The target was the OmpA-like domain of motility protein B from Escherichia coli O157:H7.

Target sequence: LRIQIIDSQNRPMFRTGSADVEPYMRDILRAIAPVLNGIPNRISLSGHTDDFPYASGEKGYSNWELSADRANASRRELMVGGLDSGKVLRVVGMAATMRLSDRGPDDAVNRRISLLVLNKQ

Starting binder sequence: MTLLVRIGEALIALARRLRREAGLSEDTEEVRDARRQLARARALGPAARYLEVRFVDPNGRSLKVRLENLDDDDDDDDQ

This is the structural model for those sequences.
């Protein structure tokens, strides 16, 4: 099972340029967490950005760092919502490398958090 | 009851709760559509592949949560 939380009409999940989780995104993650905690499967978390250059430039912080930090912030919110720490197998930042749409690299739908429910074992 | 359905139920309950807490009607097209998808997913059981819930704020901006059952990992068998 793949769970994707997608910016479908410019509703940001995170404050601009940061990994600060917005209230609606927090509520979604915390609603999902107890369901995931009630199964034996582990999960993989992935962060994805659009292809806009990161606003603060190249001071060692890029969309790679941003996407990874957003995935990790999402992991923390899941844990507050009841997900045991042992449930997360990996946290991955993908930057803009995995687009949902070829026609709009800056399209909001490319900004998302993906949770992959892994097979048991 | 499948994991897709369990998460779908939790998301629909959240959408209704958020509207109730804001003093808004819980009867929206987004909630009705999500409930129709949930009913279909329950009828399909393990064959259910897809469910999507939209969360719309008072300004008309939206997020969506897309659930996709990826059978190729499970159907490739015995893993």
């Amino acid at each position: 099972l793949r769970i994707q939380i997608i910016d479908s009409q410019n509703r940001p999940m995170f404050r601009t340029g940061s990994a600060d989780v917005e209230p609606y995104m927090r509520d979604i993650l915390r609603a999902i967490a107890p369901v995931l905690n009630g199964i034996p499967n582990r999960i993989s978390l992935s962060g994805h950005t659009d292809d806009f250059p990161y606003a603060s430039g190249e001071k060692g912080y890029s969309n790679w760092e941003l996407s990874a930090d957003r995935a990790n912030a999402s992991r923390r919110e899941l844990m507050v919502g009841g997900l045991d720490s042992g449930k997360v197998l990996r946290v991955v930042g993908m930057a803009a490398t995995m687009r949902l749409s070829d026609r709009g690299p800056d399209d909001a739908v490319n900004r998302r958090i993906s949770l992959l429910v892994l097979n048991k074992q | 009851m499948t994991l897709l359905v369990r998460i779908g139920e939790a998301l629909i309950a959240l959408a209704r709760r958020l509207r109730r807490e804001a003093g808004l009607s819980e009867d929206t097209e987004e909630v009705r559509d999500a409930r129709r998808q949930l009913a279909r997913a329950r009828a399909l059981g393990p064959a259910a592949r897809y469910l999507e819930v939209r969360f719309v704020d008072p300004n008309g901006r939206s997020l969506k949560v897309r659930l996709e059952n990826l059978d190729d990992d499970d159907d490739d068998d015995d893993q």

All structures and binding effects described here were computed, and none was measured.

The first mutant, L4->F in the binder's first helix, ranked worse than the starting design. Leucine and phenylalanine both lay against target L1, so the larger ring found no new partner and may simply have fitted less well. The starting design remained the current lead.

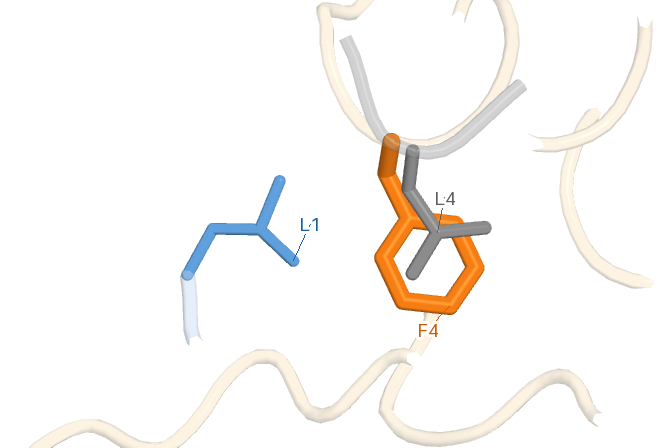
Binder substitution L4->F beside target L1, with the old side chain in gray, the new one in orange and the target in blue. Here and below, any dashes link polar atoms that lie close in one sampled model; some don't hold up in repeat predictions, and the text doesn't count them.

R61->E, in the binder's second strand, left predicted affinity about the same. Arginine had rested against target N10 and R11, while glutamate kept N10 and formed a hydrogen bond to target S8. Removing a positive charge near R11 looked favorable, but binder S62 lost hydrogen bonds to target S8 and Q9, which may have cancelled any benefit. The substitution was not kept.

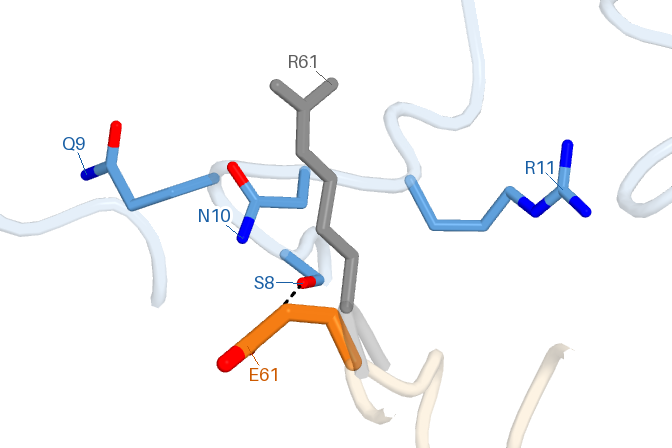
R61->E with target S8, Q9, N10 and R11.

With I7->W in the first helix, the modelled interface deteriorated. Isoleucine had touched target I3 and V35, and tryptophan also reached L1, I32 and L36. However, binder L3 lost target L1 and V117, and binder L4 lost L1. The bulky ring probably won its contacts by displacing the start of the helix, and isoleucine was retained.

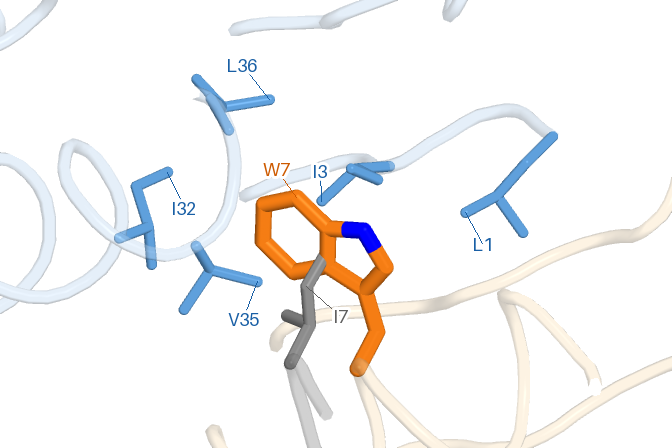
I7->W among target L1, I3, I32, V35 and L36.

The predicted effect of L63->E, in the second strand, was negative. Leucine had contacted target D7, R11 and M13. Glutamate touched R11, M13 and Y24 and formed a salt bridge with R11, yet binder S62 lost hydrogen bonds to target S8. A charge is costly to remove from water, and in this partly nonpolar site the salt bridge may not have repaid that cost.

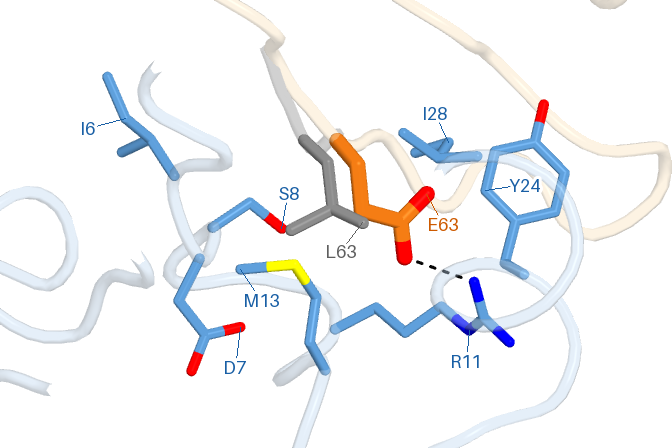
L63->E and nearby target residues, including D7, R11, M13 and Y24.

A mutant combining R61->E and K64->T, both in the second strand, ranked level with the current lead and was set aside. Threonine preserved the backbone hydrogen bonding to target I6 but gave up lysine's packing against I6 and S8. Binder E61 touched only target N10, and binder D57 lost its salt bridge to target R11. New contacts from binder L63 to target P12, Y24 and M25 may have compensated.

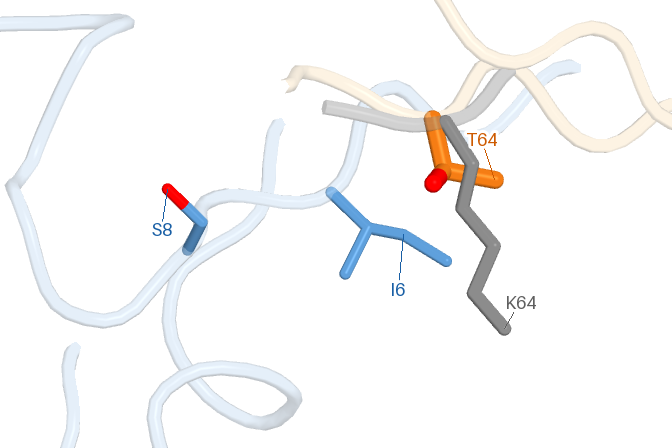
K64->T beside target I6 and S8.

R61->G made no appreciable difference by the score and was not adopted. Without a side chain, this strand position only grazed target Q9, N10 and R11. Together with the glutamate result, this suggested that arginine's contacts with N10 and R11 brought little net benefit.

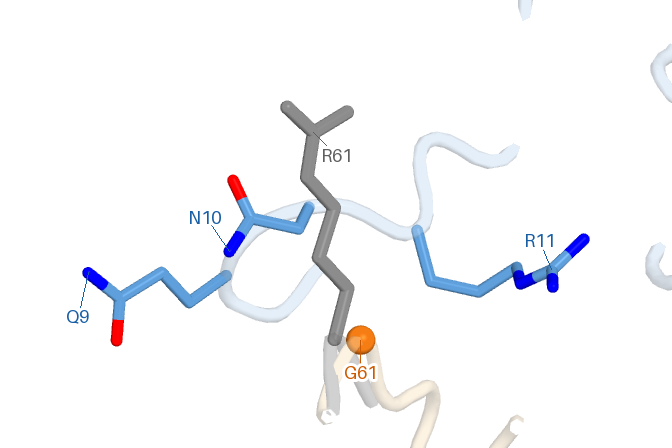
R61->G with target Q9, N10 and R11.

Pairing L18->R in the first helix with L63->M in the second strand left the ranking essentially unchanged. Binder L18 had scarcely reached target D27, whereas arginine formed a salt bridge with it. Methionine kept target R11 and M13 and exchanged D7 for the nonpolar I5 and I28. Against these apparent gains, binder S62 lost its backbone pairing with target S8 and Q9. Neither substitution was carried forward.

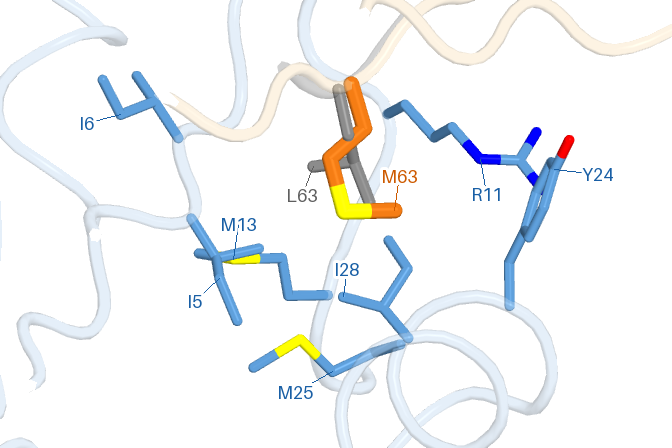
L63->M and its target surroundings, including I5, R11, M13 and I28.

Predicted affinity decreased with L11->W in the first helix. Leucine had sat against target I32, and tryptophan added I3, I5 and I28. Meanwhile, binder I7 lost target V35 and binder L14 lost target D27. As at position 7, a large ring seemed to disturb the fit of its neighbors along the helix.

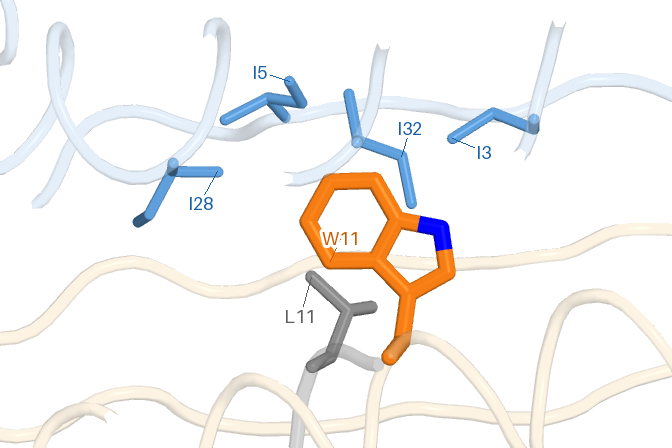
L11->W among target I3, I5, I28 and I32.

K64->F, in the second strand, ranked slightly better. Phenylalanine maintained lysine's backbone hydrogen bonding to target I6 and its packing against I6 and S8. Elsewhere, binder R54 gained a hydrogen bond to target S8, and binder L63 lost target M13. A flat, nonpolar ring plausibly covered I6 better than a flexible, charged chain. This mutant became the current lead.

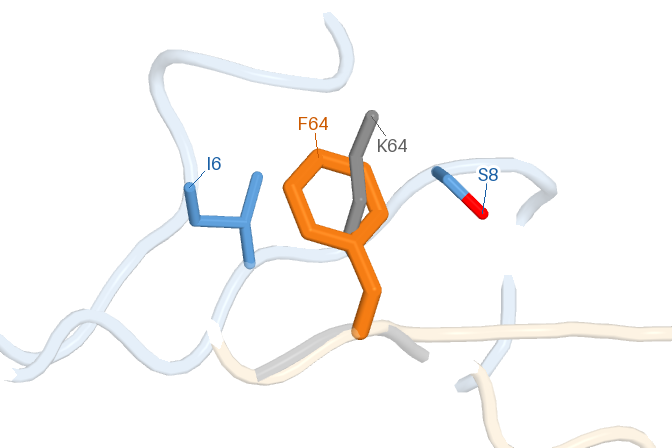
K64->F beside target I6 and S8.

S62->P, in the same strand, was inferior to the current lead by the score. Serine had paired its backbone with target S8 and Q9 and also formed a side-chain hydrogen bond to S8. Proline merely brushed that stretch of the target. It has neither a backbone amide hydrogen nor a hydroxyl, and its ring restricts the backbone, all of which likely worked against the pairing.

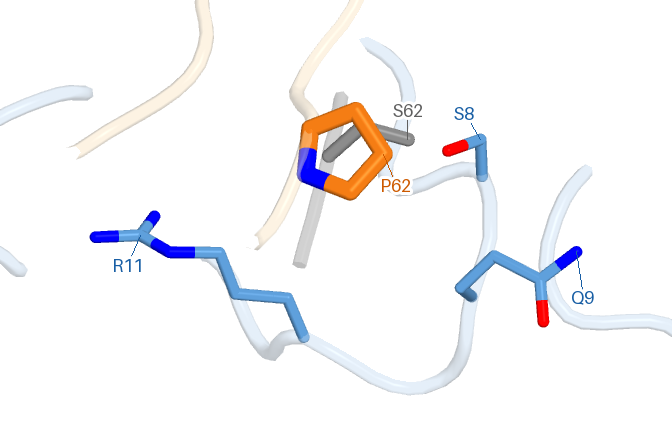
S62->P with target S8, Q9 and R11.

The first-helix substitutions L4->T and L14->D together caused a large decrease in predicted affinity. Threonine barely retained leucine's contact with target L1. Binder L14 had covered target D27, I28 and A31, but aspartate kept only A31. Lost nonpolar packing and a negative charge near D27 probably outweighed a new salt bridge from binder R17 to D27, although the share of each substitution could not be separated. Both leucines stayed.

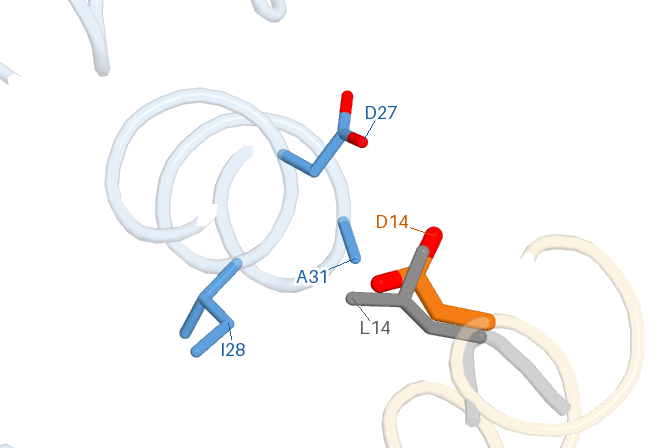
L14->D facing target D27, I28 and A31.

The predicted effect of D78->Y, in the binder's acidic tail, was neutral. Aspartate had no stable partner, while tyrosine lay against target M98. Other tail residues also gained contacts, and binder D57 lost its salt bridge to target R11. Contacts from a presumably mobile tail may have been worth little, and the substitution was dropped.

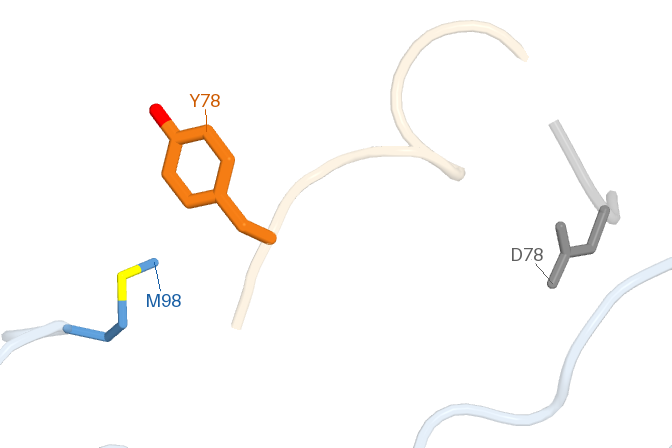
D78->Y near target M98, with the old binder laid onto the new pose.

With A10->V in the first helix, the modelled interface improved slightly. Alanine had only skimmed target A31 and V35, whereas valine settled against A31, although binder L14 lost its own contact with that residue. A modest increase in nonpolar volume apparently filled a small gap between the helices. V10 joined F64 in the current lead.

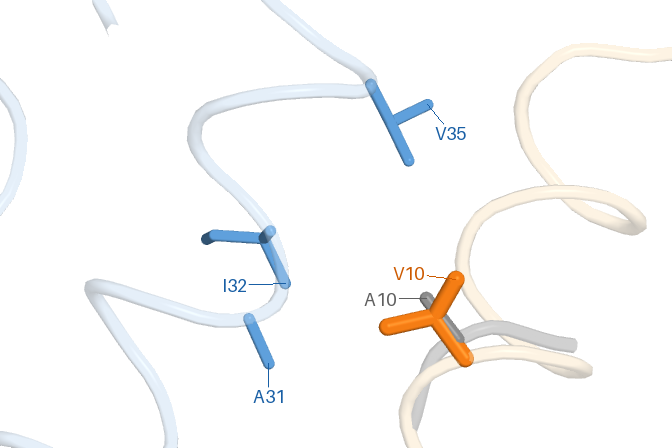
A10->V facing target A31, I32 and V35.

L70->Q and D74->M, both in the binder's terminal loop, together increased predicted affinity. Glutamine largely gave up leucine's contact with target R2, and position 74 had no persistent target contact before or after. Binder L18 gained a contact with target D27, while binder E68 lost a salt bridge to target R2. These contacts did not explain the gain, and neither substitution was tested alone. Both were kept.

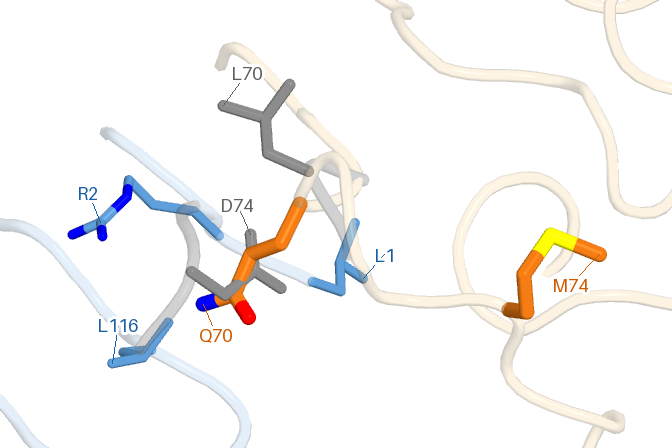
L70->Q and D74->M with target L1, R2 and L116.

The best design therefore carried A10->V, K64->F, L70->Q and D74->M. It ranked far better than the starting design, and its interface was predicted with confidence.

Final binder sequence: MTLLVRIGEVLIALARRLRREAGLSEDTEEVRDARRQLARARALGPAARYLEVRFVDPNGRSLFVRLENQDDDMDDDDQ

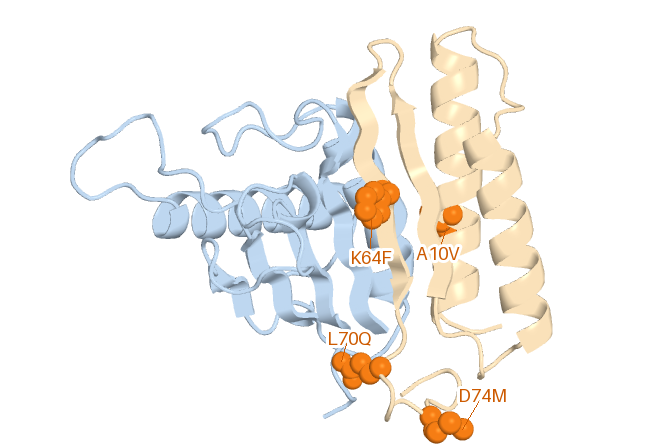
The whole final complex, with the target in pale blue, the binder in pale orange and the side chains that differ from the start as orange spheres.

For this target, the predictions favored a binder that combined a nonpolar helix face with a paired strand. On the helix, binder L3, L4, I7, V10 and L14 covered a surface that included target L1, I3, I28, A31, V35 and I39. Medium-sized aliphatic side chains suited this face, and the small step from alanine to valine at position 10 helped slightly. Aromatic rings at positions 4, 7 and 11 were disfavored, even when they reached more of the target, and making positions 4 and 14 polar together was strongly disfavored.

Along the strand, binder S62, F64, R66 and E68 paired through their backbones with the target segment from R2 to Q9, while binder L63, V65 and L67 supplied nonpolar packing. The predictions favored serine over proline at position 62, a nonpolar side chain over glutamate at 63 and, slightly, phenylalanine over lysine at 64. Position 61 tolerated both charge reversal and loss of its side chain, and the terminal loop benefited from Q70 with M74 for reasons that remained unclear. Above all, the predictions argued against crowding the helix face, stripping away its nonpolar packing or interrupting the strand with proline.